# Side-chain swaps in a nanobody against a tetratricopeptide repeat protein

The site on this Rhodobacterales tetratricopeptide repeat protein posed a problem of mixed chemistry. Its helices presented aromatic and aliphatic side chains among charged and polar ones, so a binder had to cover greasy surface while accommodating groups that prefer water. All structures and outcomes described here were computed, and none was measured experimentally.

Target sequence: MLRTLVRATAVFLVMALPAAAQDTGVDEEMQQIATAVEGLHEKAEAGNAKAAFYLSSLYHVGMFVSPDRQKAIDYLQAASDGGDPDGQYYLGLHHINGVDMERDVEAGTELIRAAAEAGHHAAKIAVEQHLDK

Starting nanobody: EVQLVESGGGLVQPGGSLRLSCAASGFGSDFLMMSWVRQAPGKGLEWVSYILEFADYTNYADSVKGRFTISRDNSKNTLYLQMNSLRAEDTASYYCARLFGLGPDFEVWGQGTLVTVSS

The predicted pose of the binder on its target:
């Protein structure tokens, strides 16, 4: 069975149920999710770095929002600037691999080191095994 | 690299209970969703339950609501599925998955554990 088929089915079947207006329990759950996403937007615009990281992720994959690569990068930058270790790590990877931006290994390496200093586990492994040797 | 290992499957009579475990091996996994998915013999995949990381929110397919409970233990990096009041139609291979990954692995799946409900 193709994993791509499972991904689409699992996510959109559950999350597309707001059209079933007669299912009050489903409406309440979808409203809880929608409220959480709205809250992420508010918190990120107020400078919350972790909220910006989650929004970057949602726009990258198109979960609960229409996918938008530019918004994903903008929120990832905001997360990194705000010191979120996940934001620093993944922005660093974008720089190193030239994903949705010009490749810049030096800038990416600096970001991964910052994430490691902030306690990001994968970043610590990358520094210990590849960057400081 | 994250690997997922399911356990806890087996043969059980209707009305019985089982608890499935899914241990993640490896470090640092940033996935937006953790889920249980099942496949009955000769059938397609059916979503069972999920947890959304960013919302601390869980949900269930209608076919299992009130009988199954998804939970996690972050200190052990383990996802659980408590299955009560099992029925023959719950017979399936149960897979755990971490979905919508932010790193090089967009999704990671376990190999599955077989649950057989038979009288």
């Amino acid at each position: 069975m193709l994993r791509t088929l499972v991904r689409a089915t699992a996510v959109f079947l559950v999350m597309a149920l707001p059209a079933a207006a007669q299912d009050t329990g489903v409406d309440e759950e979808m409203q809880q999710i929608a409220t959480a996403v709205e809250g992420l937007h508010e918190k990120a615009e107020a400078g919350n770095a972790k909220a910006a990281f989650y929004l970057s992720s949602l726009y990258h994959v198109g979960m609960f929002v229409s996918p938008d690569r530019q918004k994903a990068i903008d929120y990832l930058q905001a997360a990194s600037d705000g010191g979120d270790p996940d934001g620093q790590y993944y922005l660093g990877l974008h720089h190193i691999n030239g994903v949705d931006m010009e490749r810049d290994v030096e800038a990416g390496t600096e970001l991964i080191r910052a994430a490691a200093e902030a306690g990001h586990h994968a970043a610590k492994i990358a520094v210990e095994q590849h960057l400081d040797k | 690299e994250v690997q997922l290992v399911e356990s806890g499957g087996g043969l059980v009579q209707p009305g019985g209970s089982l608890r499935l475990s899914c241990a993640a091996s490896g470090f640092g996994s940033d996935f937006l969703m953790m889920s249980w998915v099942r496949q009955a013999p000769g059938k397609g995949l059916e979503w069972v339950s999920y947890i959304l990381e960013f919302a601390d929110y869980t949900n269930y397919a209608d076919s299992v609501k009130g009988r199954f409970t998804i939970s996690r233990d972050n200190s052990k990096n383990t996802l659980y599925l408590q299955m009560n009041s099992l029925r023959a139609e719950d017979t399936a291979s149960y897979y755990c998955a971490r979905l919508f990954g932010l790193g090089p692995d967009f999704e990671v799946w376990g190999q599955g554990t077989l649950v057989t409900v038979s009288s």

Numbering ran sequentially along each chain, without an antibody scheme. Each candidate was built on and compared with the baseline, the best design up to that point.

## F54→Y and L102→I

With F54→Y and L102→I, engagement was predicted to be impaired. In CDR2, F54 had rested against target L40, Y54, L58 and F64, while L102 in CDR3 met target F53, S57 and Y90. The candidate could not be placed reliably, and neither swap could be blamed individually.

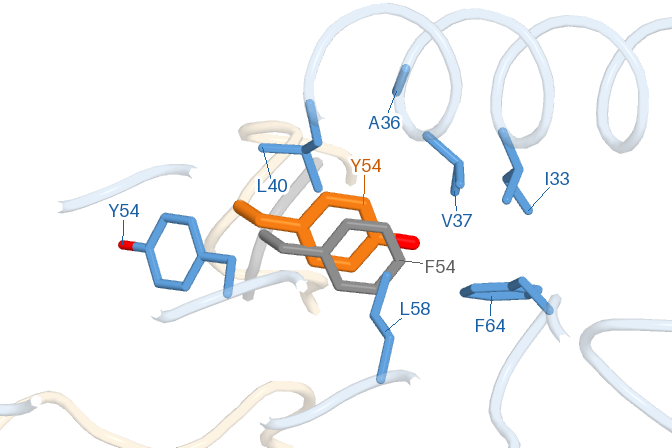
F54→Y near target L40, Y54, L58 and F64, with the old side chain gray, the new one orange and target residues blue. The close-ups each come from a single predicted structure, whose polar contacts are dashed; a bond that most other predictions lack is treated as absent in the text.

## Y57→I

Y57→I made the nanobody a far tighter binder in the model and entered the baseline. In CDR2, isoleucine kept tyrosine's packing against target Q32 and I33 but gave up its contact and hydrogen bond with target E29. Binder Y50 now packed there, and backbone hydrogen bonds rearranged elsewhere, suggesting that the smaller residue let the loops settle better.

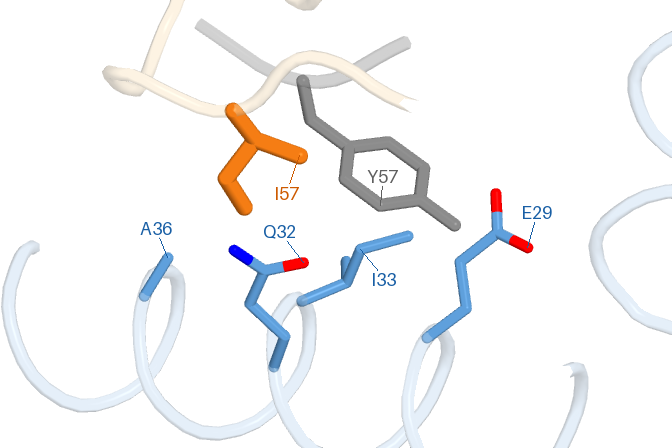
Y57→I beside target E29, Q32 and I33.

## S29→V, Y50→K and A55→F

The S29→V, Y50→K and A55→F variant was predicted to bind far less strongly. Binder S29 and A55 had only grazed the target, whereas Y50 lay against target M15 and hydrogen-bonded to target E29. Losing that ring was a plausible cost, though no dependable pose emerged to support this.

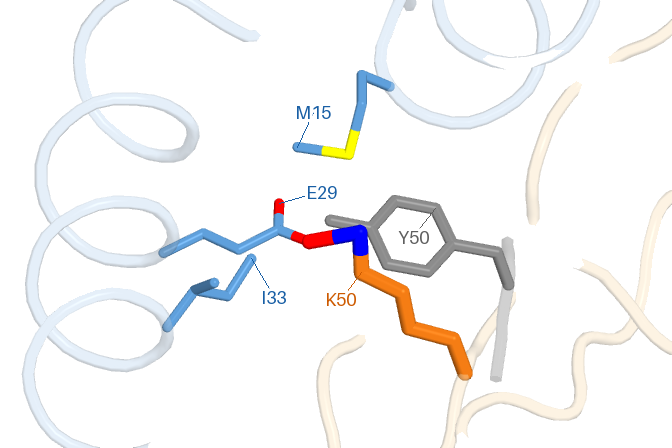
Y50→K near target M15, E29 and I33.

## F27→G

With F27→G, predicted engagement was roughly preserved, and the baseline stood. This CDR1 position lost its contacts with target H121 and I125, while binder F106 gained one with target V61. The ring therefore appeared dispensable.

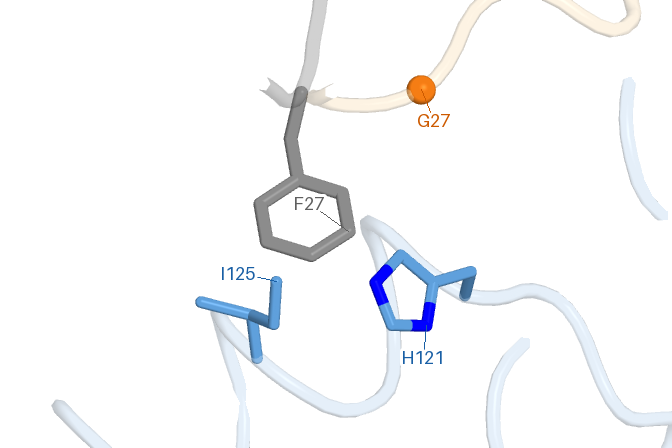
F27→G beside target H121 and I125.

## L102→F and E107→I

L102→F and E107→I gave a tighter predicted binder, and both were carried forward. L102 had touched target S57 and Y90; in a shifted pose, phenylalanine also reached target F53, S56, H60, L76 and H94. Binder position 107 moved from target R7 to A10. A broad ring probably suited the aromatic-rich pocket, although the two swaps were not separated.

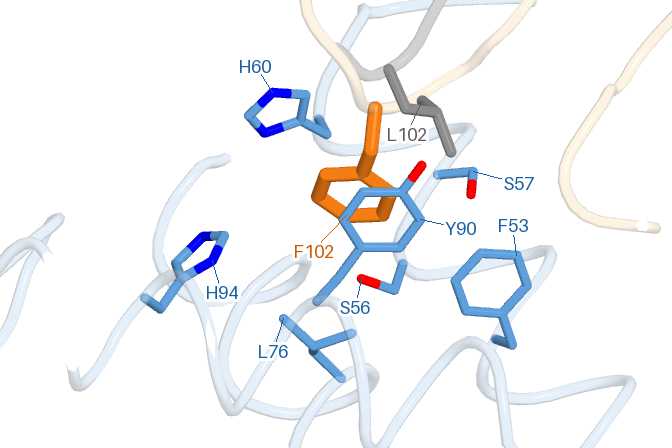
L102→F among target F53, H60, L76, Y90 and H94.

## S29→G and G101→P

The S29→G and G101→P variant was computed to bind less strongly. Glycine removed a CDR1 hydrogen bond to target D86. In CDR3, proline pressed against target S57, where G101 had only brushed target S57, H60 and V61. This candidate alone could not apportion the loss.

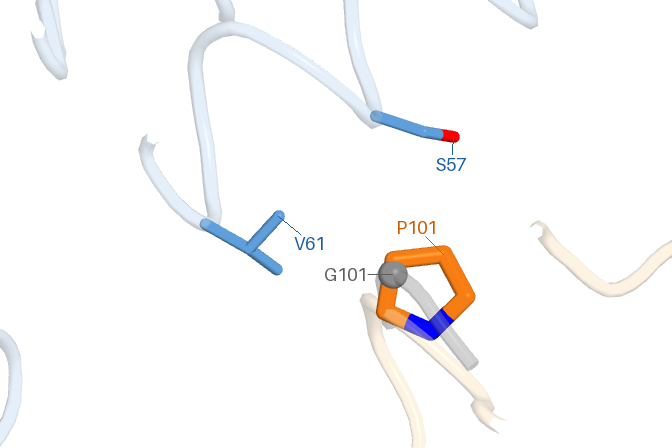
G101→P beside target S57 and V61.

## S29→G

With S29→G alone, modelled engagement was about the same, and the swap was not kept. The hydrogen bond to target D86 again disappeared, so it seemed to matter little. This implicated proline in the preceding loss.

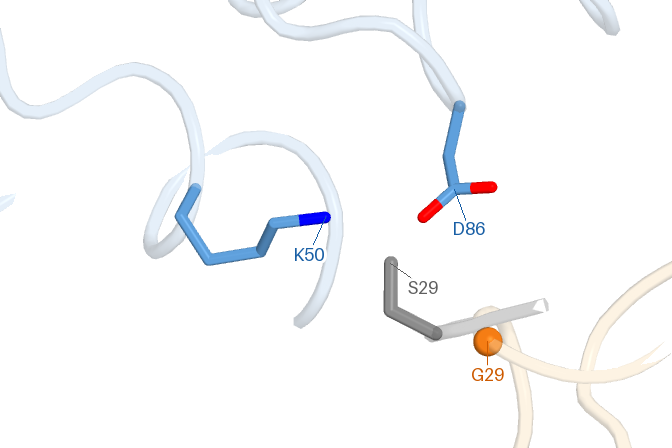
S29→G near target K50 and D86.

## F102→R

F102→R made a far looser binder by prediction. Phenylalanine had filled the pocket lined by target F53, H60, L76 and Y90, and the arginine variant found no reliable pose. A flexible, charged side chain was probably costly to bury there.

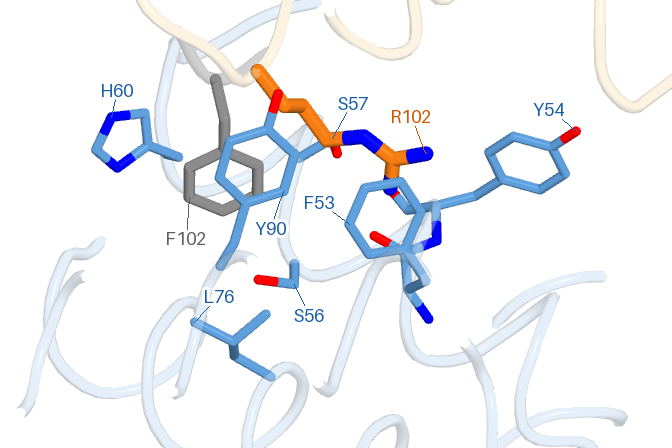
F102→R, laid onto the earlier design's pose, near target F53, H60, L76 and Y90.

## G28→Y and G101→P

The G28→Y and G101→P variant was expected to bind less strongly. Tyrosine skimmed target H120 and H121 from a position that had lacked steady contact. Proline met target S57 and formed a backbone hydrogen bond to target H60, but binder D30 lost its hold on target Y90. Proline may have restricted a loop that needed glycine's freedom.

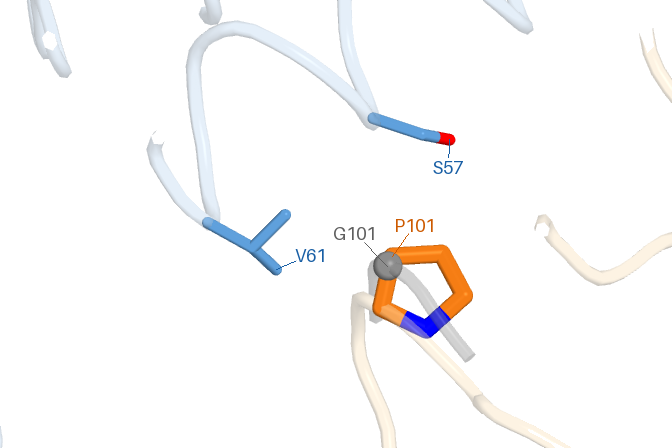
G101→P next to target S57 and V61.

## G28→Y, S29→G and G101→P

With G28→Y, S29→G and G101→P together, computed engagement was impaired. Tyrosine leaned on target H121, glycine gave up the bond to target D86, and proline reached target F53, S57 and Y90. Binder D30 exchanged target F53 and Y90 for K50 and Y54. The new contacts apparently did not repay the rearrangement.

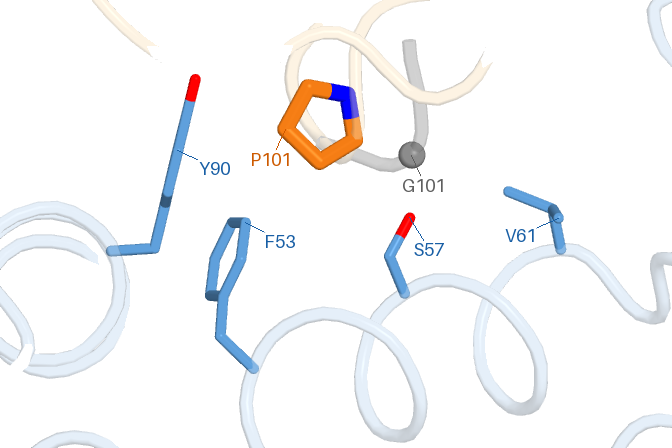
G101→P among target F53, S57, V61 and Y90.

## S29→G, L32→I and L52→F

S29→G, L32→I and L52→F produced a far looser modelled binder. Binder position 32 kept target S57 and L58 but lost M63, as did binder M33. Position 52 added target M63 to its contacts with I33 and F64. Since S29→G alone had been neutral, disturbed packing from one or both leucine swaps was the likelier cause.

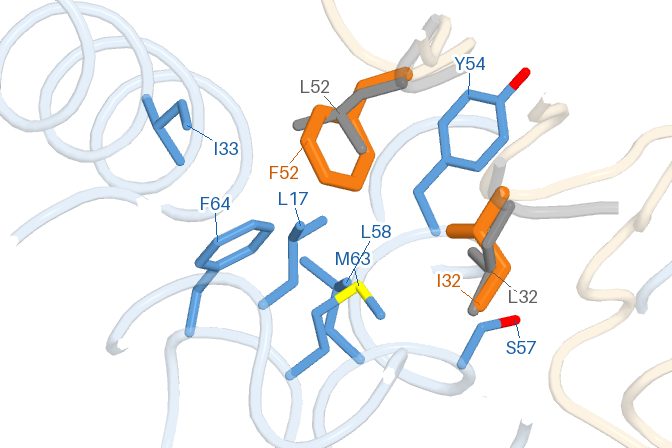
L32→I and L52→F near target I33, L58, M63 and F64.

## S29→R, M33→W and F106→M

The S29→R, M33→W and F106→M variant was predicted to bind far more weakly. S29 had bonded to target D86, M33 had touched target V14 and M63, and F106 had covered target V11 and V61. Tryptophan may have been too bulky, but without a trustworthy pose the cause remained open.

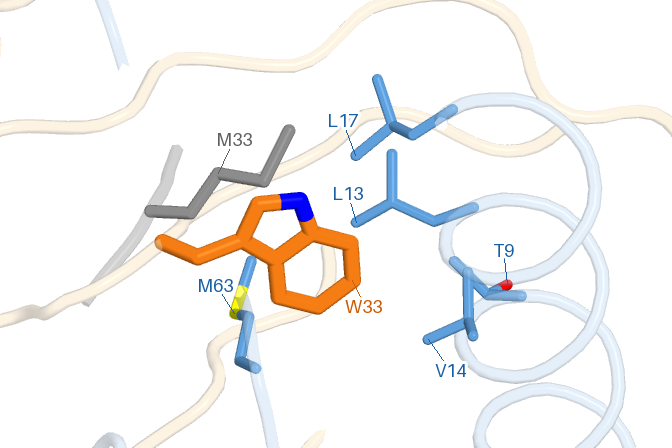
M33→W near target V14, L17 and M63.

## L32→F and L99→T

With L32→F and L99→T, engagement was expected to suffer. Binder position 32 traded target S57 for V61 while keeping L58 and M63, and threonine largely surrendered leucine's contact with target V14. Either altered shape or lost hydrophobic surface could have been responsible.

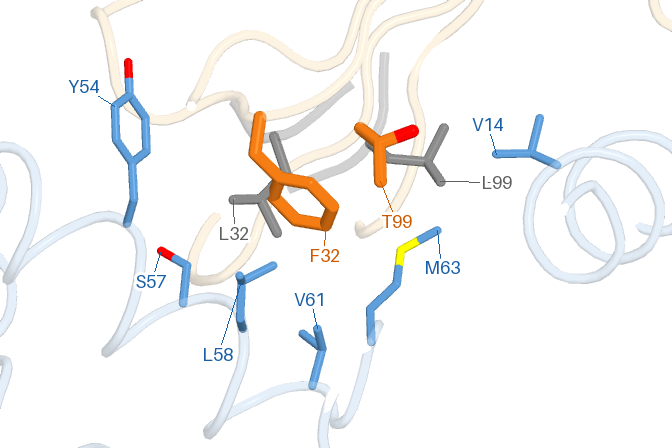
L32→F and L99→T near target V14, S57, V61 and M63.

## G28→Y, D30→S and L99→Y

G28→Y, D30→S and L99→Y yielded a tighter computed binder, which became the baseline. Binder D30 had bonded to target Y90 but sat near the like-charged target D86; serine instead hydrogen-bonded to target K50 and D86. Y28 only grazed target H121, and position 99 lost its contact with target V14. Relief of repulsion was a plausible explanation, though no candidate isolated it.

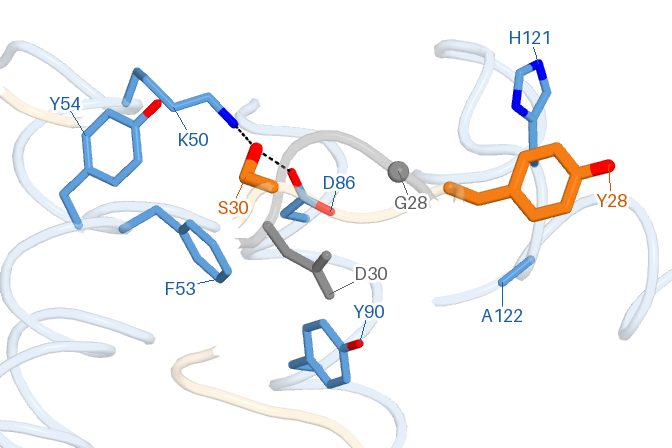
D30→S and G28→Y near target K50, F53, D86 and H121.

## N59→K, G103→Q and F106→L

The N59→K, G103→Q and F106→L variant bound far less strongly in the model. Lysine stayed against target E29 and added a hydrogen bond to target Q32, while binder Y50 lost its bond to E29. Position 103 remained marginal, and leucine scarcely reached target V61, which F106 had covered. Either lost interaction might have contributed.

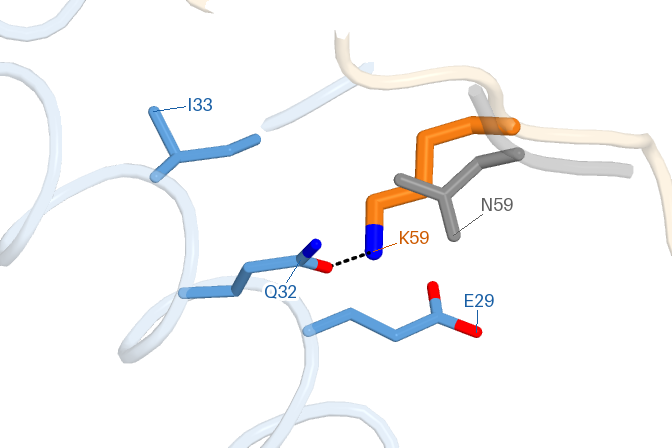
N59→K beside target E29, Q32 and I33.

## I57→Y and F102→R

With I57→Y and F102→R, predicted engagement was severely impaired. The swaps replaced the isoleucine against target Q32 and the ring in the aromatic pocket, and no credible pose resulted. This agreed with the earlier single swaps at both positions.

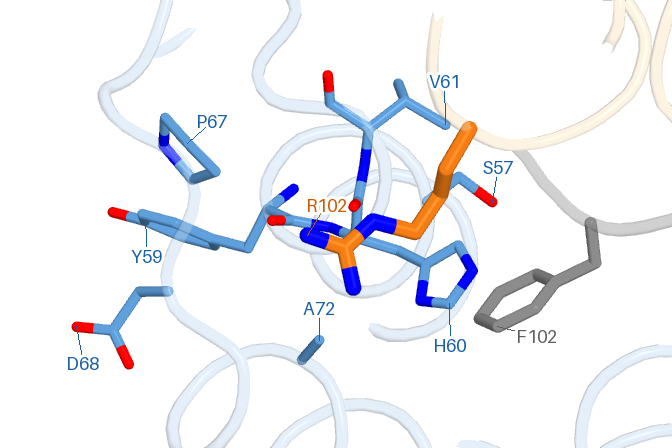
F102→R, laid onto the earlier design's pose, near target S57, Y59, H60 and V61.

## G101→S

G101→S made a looser predicted binder. Serine packed against and hydrogen-bonded to target S57, which glycine had merely brushed. However, binder S30 lost its bond to target K50 and its backbone bond to D86, and binder F102 lost target S56. As with proline, a side chain here seemed to unsettle contacts elsewhere.

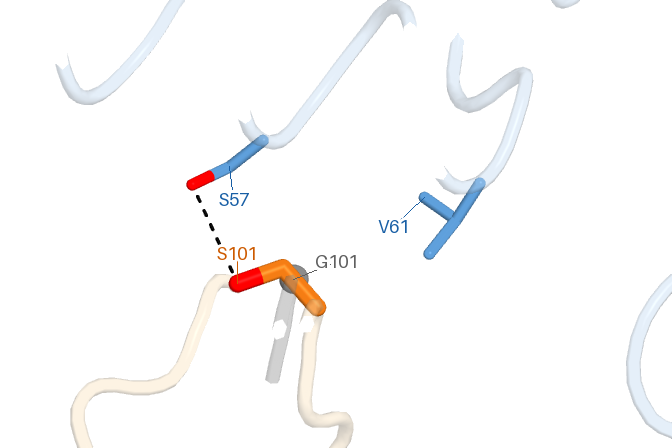
G101→S beside target S57 and V61.

## The final design

The best design carried G28→Y, D30→S, Y57→I, L99→Y, L102→F and E107→I. It was predicted to bind far better than the starting nanobody, with a confidently modelled interface.

Final sequence: EVQLVESGGGLVQPGGSLRLSCAASGFYSSFLMMSWVRQAPGKGLEWVSYILEFADITNYADSVKGRFTISRDNSKNTLYLQMNSLRAEDTASYYCARYFGFGPDFIVWGQGTLVTVSS

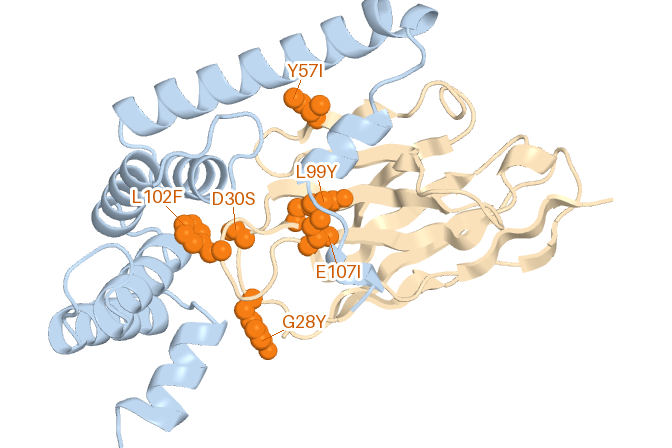
The final complex, with the target pale blue, the binder pale orange and side chains that differ from the start as orange spheres.

## What the target wanted from a binder

The predictions favored two hydrophobic anchors. Binder F102 filled the pocket around target F53, H60, L76, Y90 and H94, while binder L32, M33, L52 and F54 covered the patch around target L58, M63 and F64. Binder F106 added contact with target V61, and framework L45, W47 and W109 met target V6 and M15.

Around these anchors, the predictions favored isoleucine over tyrosine at binder position 57 and glycine at 101. Less directly, they supported a small, neutral hydrogen-bonding residue at 30, facing target K50 and D86, and tyrosine at 50, facing target E29.

They argued against arginine at 102 and serine or proline at 101. Reshaping binder L32, M33, L52, F54 or F106 also fared poorly, although only in combined swaps. Overall, they favored side chains that fitted without dislodging existing contacts, since an added hydrogen bond did not by itself ensure better predicted binding.